Designing a minibinder for very short patch repair endonuclease

How does a small protein grip a surface that is both greasy and positively charged? This site on the bacterial very short patch repair endonuclease mixes aromatic rings with lysine and arginine, whose long hydrocarbon stems end in charges that need water or a polar partner. Every structure and binding change described here is a computational prediction, and none has been observed in an experiment.

The target sequence: MSSNPLRSAGKRNSSKAKPPPLTRSENMSRIRGKDTKPELAVRRALWAAGLRYRLHDKRLPGHPDLVFPARRAVVFVHGCFWHCHEGCANFRIPKTRADWWRAKLARNKTRDTEVRAALEMAGWRVIVIWECEVANGVRLDAVVNEIRAISRQERHTERN

Our starting binder, of 64 residues: QFPYPSPMFTAQEREELKDIAKEVADEIKAEKGVSDPSLQTFREFVPALGDRFAEYLYMLYRAQ

Folding the sequences together gives this model.
Amino acid sequence: MSSNPLRSAGKRNSSKAKPPPLTRSENMSRIRGKDTKPELAVRRALWAAGLRYRLHDKRLPGHPDLVFPARRAVVFVHGCFWHCHEGCANFRIPKTRADWWRAKLARNKTRDTEVRAALEMAGWRVIVIWECEVANGVRLDAVVNEIRAISRQERHTERN
Amino acid sequence: QFPYPSPMFTAQEREELKDIAKEVADEIKAEKGVSDPSLQTFREFVPALGDRFAEYLYMLYRAQ
């Protein structure tokens, strides 16, 4: 059923456009951890708020889920288990092979710290929303407001 | 890219996940009294890992 090669969904320029339907690539990403159900919900909310993003820019550290080039901001939609959302009901170490999981998650946490630092050093605002927060409209509104508050950089500027 | 939900799984970790998938299946068989665990039983047994990773473990189990 699943396949590996995948592409991002295309964007459409419309004030009332719905997000594109899931492609074959997006259906497969449920296995690879991209274009997940929480990620799609964030994409829909930001698109409906009039924010236009690019998806999965592989040239940036950590391959952020959403990229706002004009505002120099990125959004990560983090799975609570995989990114160690402490204090969250969704973050529990399985008892089966617990030391294996602790070691794996510790490496993920280190990578997340390094990715954030690299992006911030390059001048990017880094915004994280957790999967458990996605159904919470208050958090999504806060993310929308944070992105809107960032001044847009002029297109094709040499000043960066 | 990688056939599992995290791109940071090494080749060694992917091999170890095959053993983990079998261990999860064995625990489901014992707890639920079934001879062949389904995808849904994997999802129910490891809910903290999320549906996508439960599917990945199920696929690893089925491939063995």

The binder lays its first helix along the target's Arg97, Trp100 and Lys104, while a later loop and its third helix meet the target's Phe81, Trp82 and Trp101. We compare each mutant with the parent sequence, meaning the best design so far.

We begin with phenylalanine 9 to glutamine plus glutamate 27 to alanine, and predicted affinity falls sharply. In the parent sequence, Phe9 reaches from a loop to the target's Trp82, Trp100 and Lys104, and Glu27, in the first helix, hydrogen-bonds to the target's Thr96. The mutant cannot be placed reliably, and we cannot divide the blame.

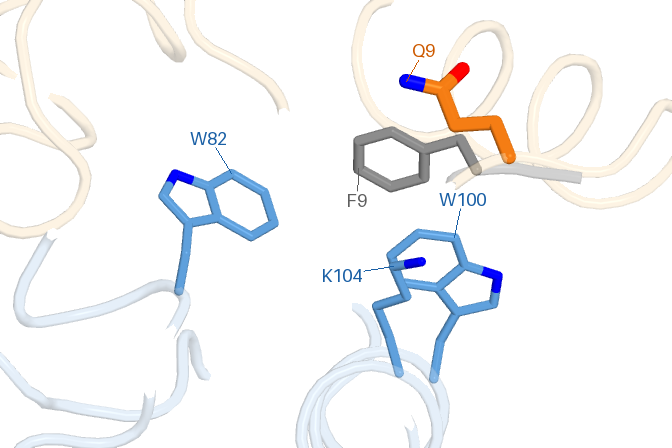
Phenylalanine 9 to glutamine, with the old side chain gray, the new one orange, and the target's Trp82, Trp100 and Lys104 blue. These views use one predicted model apiece and draw its polar contacts as dashes; the text follows the consensus of the predictions, so the two can differ.

Glutamate 13 to tyrosine is predicted to be severely damaging. From the first helix, Glu13 rests against the target's Trp100 and Lys104 and forms salt bridges with Lys104 and Arg107. We have no trustworthy structure for the mutant, but a neutral ring cannot pair those charges, which probably contributes.

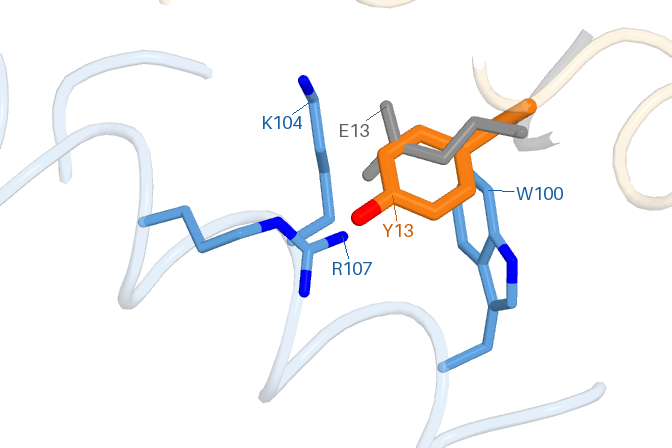
Glutamate 13 to tyrosine, overlaid on the parent's pose beside the target's Trp100, Lys104 and Arg107.

With glutamate 13 to glycine and glutamate 27 to alanine, predicted affinity falls. The edits remove the groups that engage the target's Lys104, Arg107 and Thr96, and glycine may also loosen the helix. Again, the mutant's position is uncertain.

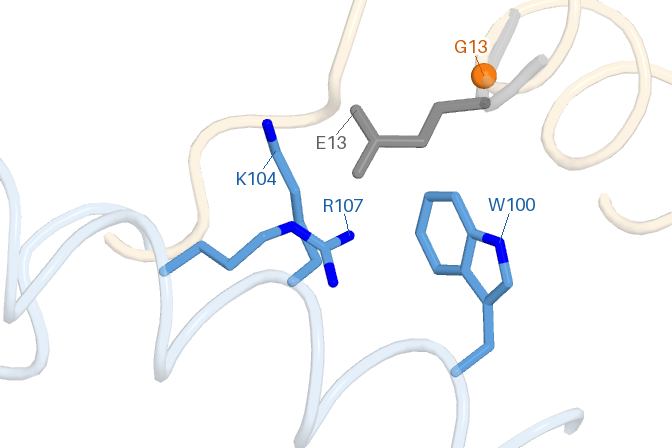
Glutamate 13 to glycine, overlaid on the parent's pose beside the target's Trp100, Lys104 and Arg107.

Glycine 50 to proline, paired with phenylalanine 53 to glutamine, is predicted to be advantageous. Gly50, in a loop, has no steady partner, whereas proline lies against the target's Phe81. In the third helix, Gln53 keeps phenylalanine's contact with the target's Trp82 but gives up Trp101. The binder shifts, bringing its Ala48 against the target's Arg92. Proline may help by adding surface and stiffening the loop, although neither edit is tested alone. This mutant becomes the parent sequence.

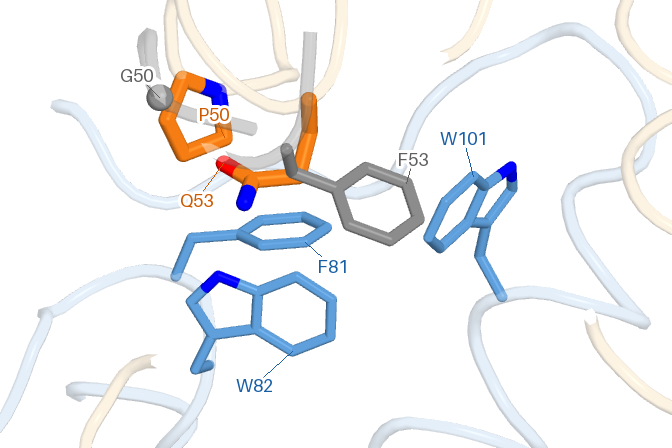
Glycine 50 to proline and phenylalanine 53 to glutamine, with the target's Phe81, Trp82 and Trp101.

Tyrosine 4 to glutamate leaves predicted affinity about level. This loop tyrosine has no consistent contact in the current parent, and glutamate only grazes the target's Arg111 as the binder shifts. Little seems gained or lost, and tyrosine stays.

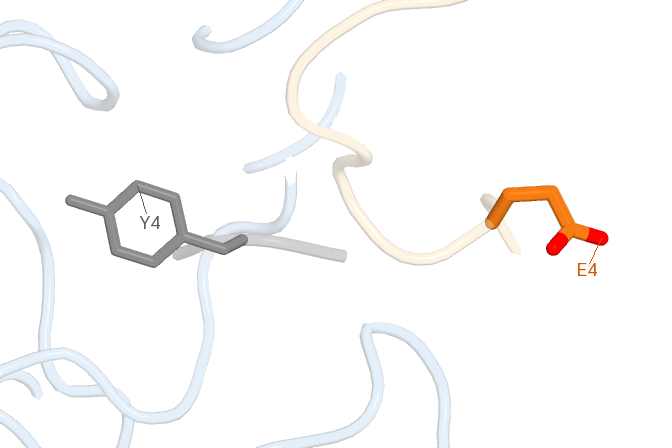
Tyrosine 4 to glutamate, with no target residue near enough to draw.

With glutamine 53 to methionine, predicted affinity rises. Glutamine touches the target's Trp82, while methionine reaches both Trp82 and Trp101, so a flexible, nonpolar chain seems to suit these rings better than an amide. As the binder resettles, its Tyr4 gains a hydrogen bond to the target's Trp82, and its Pro50 meets the same residue. Met53 joins Pro50 in the parent sequence.

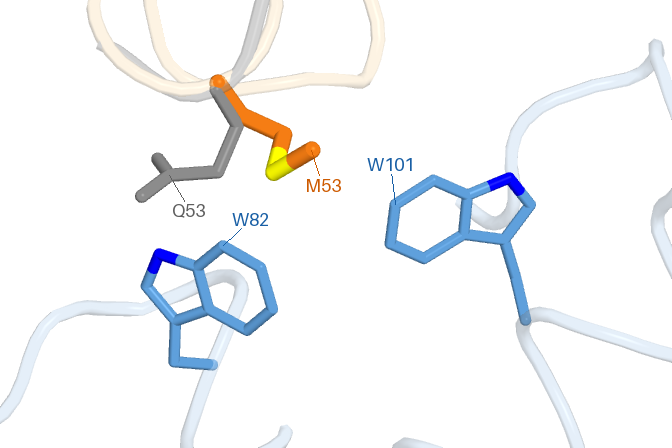
Glutamine 53 to methionine, with the target's Trp82 and Trp101.

Changing glutamate 16 to tyrosine makes predicted affinity fall steeply. Glu16, on the first helix, both touches and hydrogen-bonds to the target's Trp100. Tyrosine still touches Trp100, but in a shifted pose it leans on the target's Arg97 and bonds there instead. The original hydrogen bond may help position the helix.

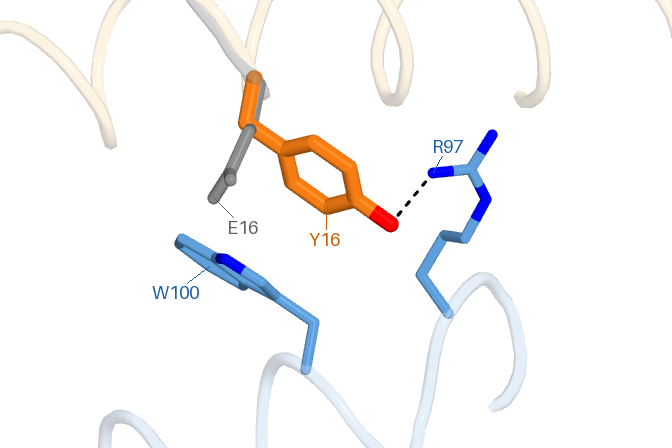
Glutamate 16 to tyrosine, with the target's Arg97 and Trp100.

Phenylalanine 9 to glutamine, now alone, is predicted to be highly damaging. Where the ring nestles among the target's Trp82, Trp100 and Lys104, glutamine merely brushes Lys104. The binder moves and loses its Tyr4 hydrogen bond. A polar amide apparently cannot replace that broad hydrophobic face.

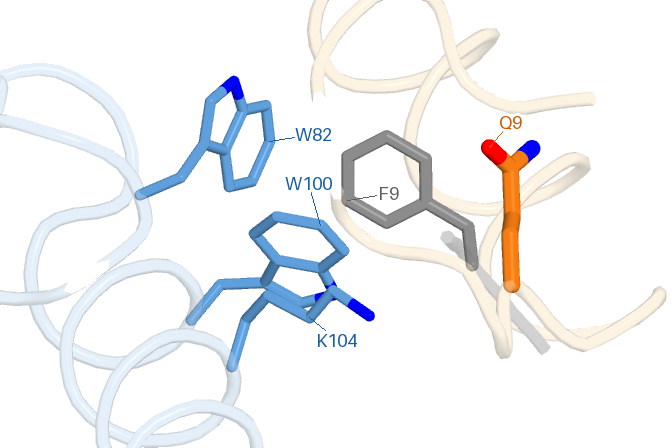
Phenylalanine 9 to glutamine, with the target's Trp82, Trp100 and Lys104.

For glutamate 13 to glutamine with leucine 17 to isoleucine, predicted affinity falls a long way. The binder docks differently: Gln13 has no salt bridges and only skims the target's Trp82 and His83. Leu17, in the first helix, lies against the target's Trp100 and Trp101, but isoleucine finds no lasting contact. Lost charge, altered branching or both could be responsible.

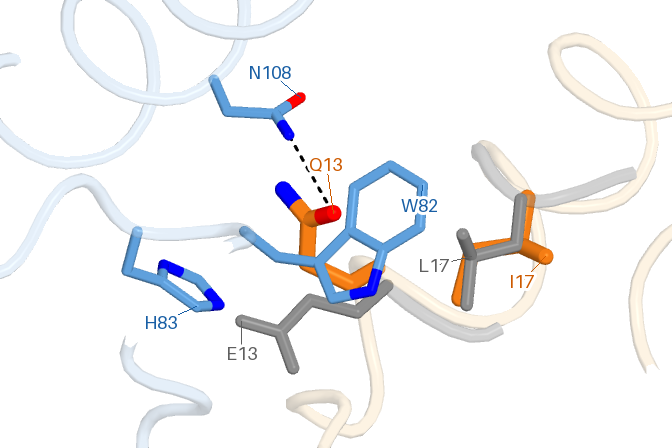
Glutamate 13 to glutamine and leucine 17 to isoleucine, with the target's Trp82, His83 and Asn108.

Tyrosine 4 to phenylalanine plus valine 24 to serine is predicted to be damaging. Without the hydroxyl, residue 4 loses its hydrogen bond and most of its contact with the target's Trp82. On the first helix, serine scarcely reaches the target's Thr96, where valine sits snugly. Either loss might matter.

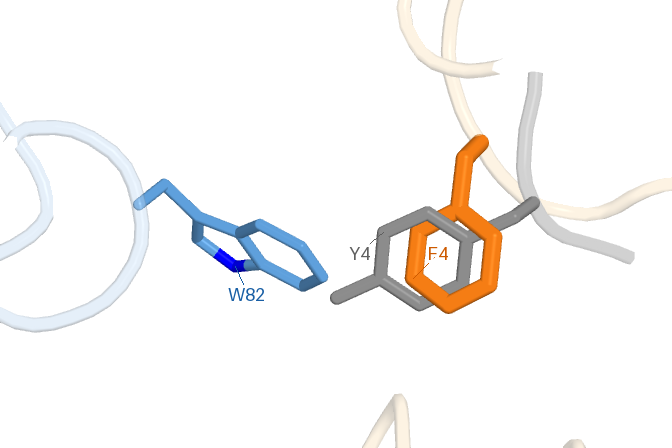
Tyrosine 4 to phenylalanine, with the target's Trp82.

Threonine 41 to glutamine is predicted to be tolerated, with no clear change. The pose shifts, but neither side chain makes steady contact from this spot on the second helix, which probably explains the indifference. We keep the parent sequence.

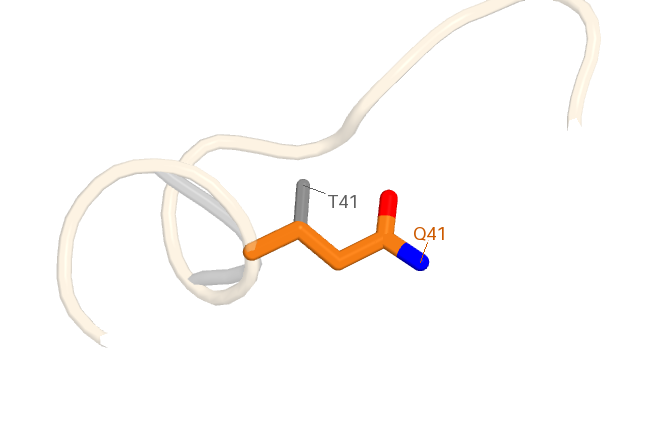
Threonine 41 to glutamine, with no target residue close enough to show.

When we change alanine 48 to leucine, predicted affinity falls sharply. This loop alanine fits against the target's Arg92 and Pro94, and leucine retains only Arg92. A larger residue reaching fewer partners suggests that the space suits a methyl group.

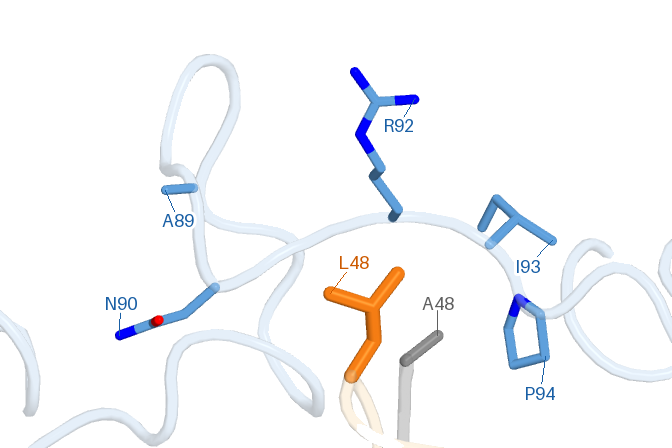
Alanine 48 to leucine, with target residues including Arg92, Ile93 and Pro94.

Glutamate 13 to asparagine with alanine 48 to valine is predicted to be very damaging. Asparagine still lies against the target's Trp100 and Lys104, but a hydrogen bond to Lys104 replaces the salt bridges. Valine keeps alanine's partners. The binder's early loop gains some packing in the shifted pose, yet loses the Tyr4 and Met8 hydrogen bonds and Phe9's contact with the target's Lys104. Lost charge is a plausible cause, though valine's bulk may contribute.

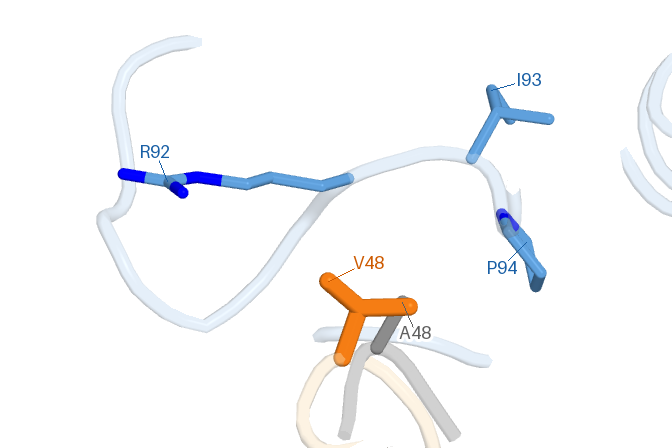
Alanine 48 to valine, with the target's Arg92, Ile93 and Pro94.

Combining proline 5 to aspartate with phenylalanine 9 to alanine gives a large fall in predicted affinity. Loop position 5 has no steady contact before or after. Ala9 leaves the tryptophans as the binder adopts another pose, touching the target's Pro38 and making backbone hydrogen bonds to its Thr36 and Glu39. These apparently do not compensate.

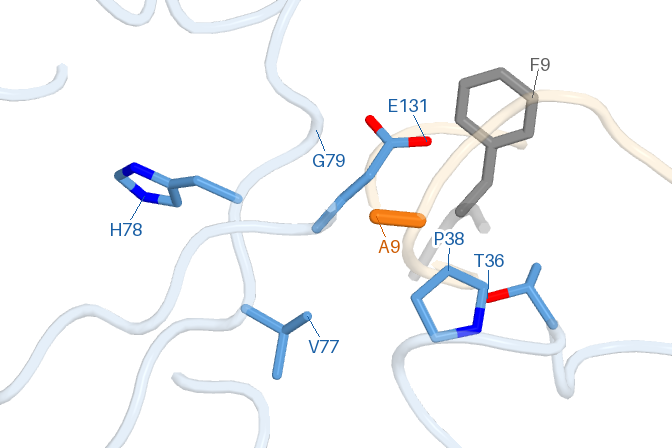
Phenylalanine 9 to alanine, with target residues including Thr36 and Pro38.

With phenylalanine 9 to alanine by itself, predicted affinity also falls steeply. The binder again docks differently, with Ala9 just grazing the target's His63, Asp65 and Val77. Removing the ring is thus sufficient, which suggests that it anchors the binder.

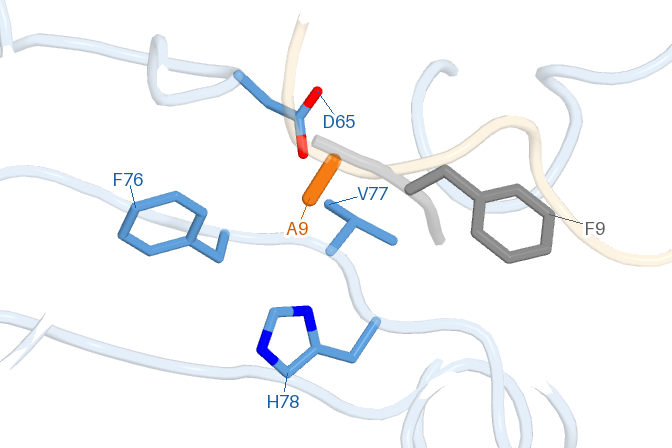
Phenylalanine 9 to alanine, with the target's Asp65, Phe76, Val77 and His78.

Proline 5 to glycine plus methionine 8 to tyrosine leaves predicted affinity essentially unchanged. Position 5 still has no regular partner. In a shifted pose, Tyr8 gives up methionine's contact with the target's Trp82 but preserves the hydrogen bond to Lys104. That bond uses the binder's backbone, which may explain the tolerance. Neither edit is carried forward.

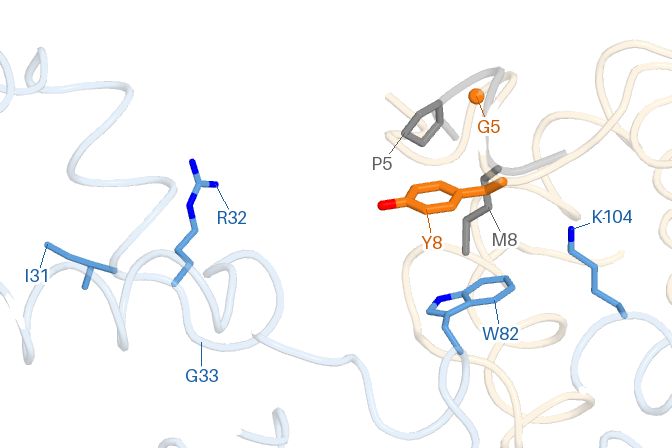
Proline 5 to glycine and methionine 8 to tyrosine, with target residues including Trp82 and Lys104.

Proline 50 to isoleucine with methionine 53 to tryptophan is predicted to be severely damaging. Ile50 holds the target's Phe81 but loses Trp82, while Trp53 adds Phe81 to methionine's partners. The binder shifts: its Pro47 and Leu49 gain packing, but its Tyr4 parts from the target's Trp82 and its Ala48 from Arg92. A bulky indole or a slacker loop could be disturbing the fit.

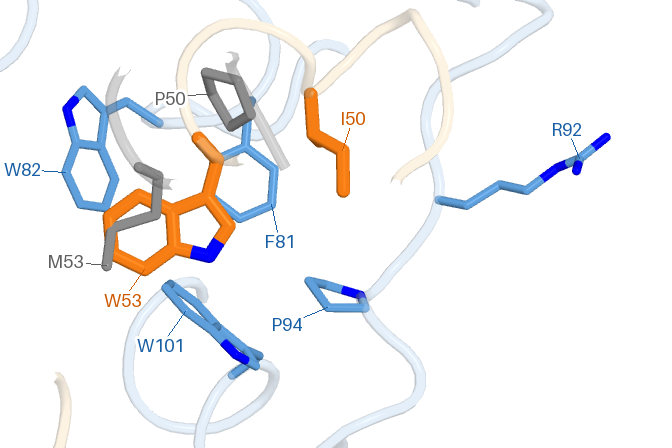
Proline 50 to isoleucine and methionine 53 to tryptophan, with target residues including Phe81, Trp82 and Trp101.

On changing phenylalanine 9 to valine, predicted affinity falls. Valine keeps the target's Trp82 but misses Trp100 and Lys104, and Trp82 loses its hydrogen bond with the binder's Tyr4 and its contact with the binder's Pro50. The penalty is milder than for alanine or glutamine, consistent with valine supplying part of the ring's hydrophobic surface.

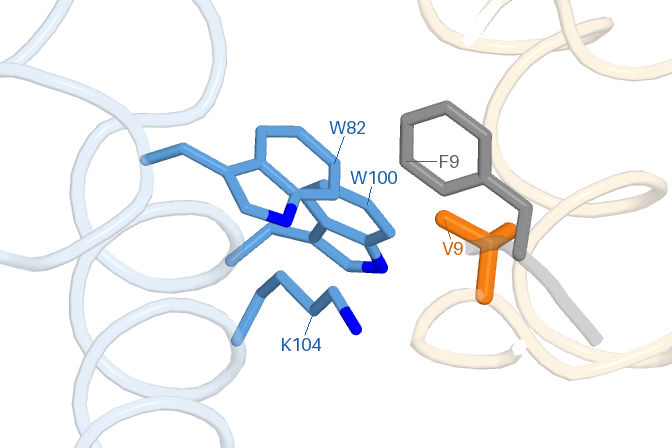
Phenylalanine 9 to valine, with the target's Trp82, Trp100 and Lys104.

Proline 7 to aspartate is predicted to be tolerated, without benefit. Neither loop residue steadily engages the target. The binder's Tyr4 hydrogen bond disappears here too, which argues against its being essential. The parent sequence stands.

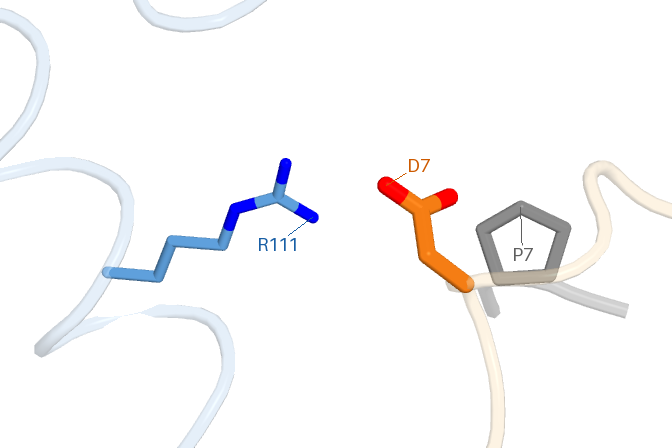
Proline 7 to aspartate, with the target's Arg111.

The best design overall differs from the start by glycine 50 to proline and phenylalanine 53 to methionine. Its predicted affinity is far higher, and its interface is modelled with confidence.

Its sequence: QFPYPSPMFTAQEREELKDIAKEVADEIKAEKGVSDPSLQTFREFVPALPDRMAEYLYMLYRAQ

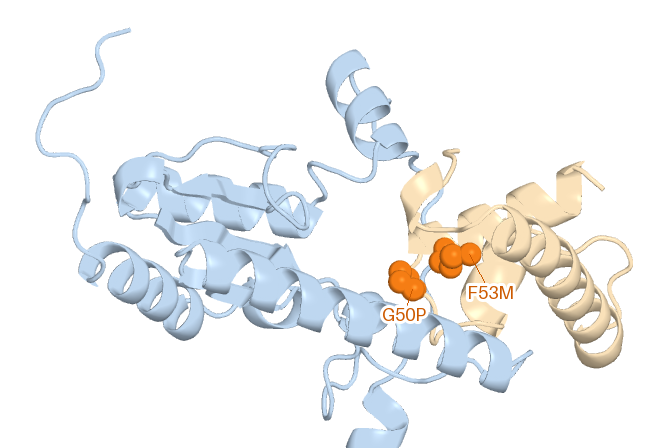
The whole final complex, with the target pale blue, the binder pale orange, and the binder's Pro50 and Met53 as orange spheres.

So what does this target want? The predictions favor a large hydrophobic ring at binder position 9, set against the target's Trp82, Trp100 and Lys104. They favor glutamate at 13, to pair with the target's Lys104 and Arg107, and at 16, to hydrogen-bond with its Trp100. Across the target's aromatic patch and neighboring loop, they favor a small alanine at 48, a flexible, nonpolar methionine at 53 and probably proline at 50. The binder's Leu17 and Leu49 add hydrophobic packing, though no mutant isolates their contributions.

Binder positions 5, 7, 8 and 41 accept some change. What the predictions discourage is shrinking position 9 or making it polar, removing the charge at 13, putting tyrosine at 16, enlarging 48, or adding bulk at 50 and 53 together.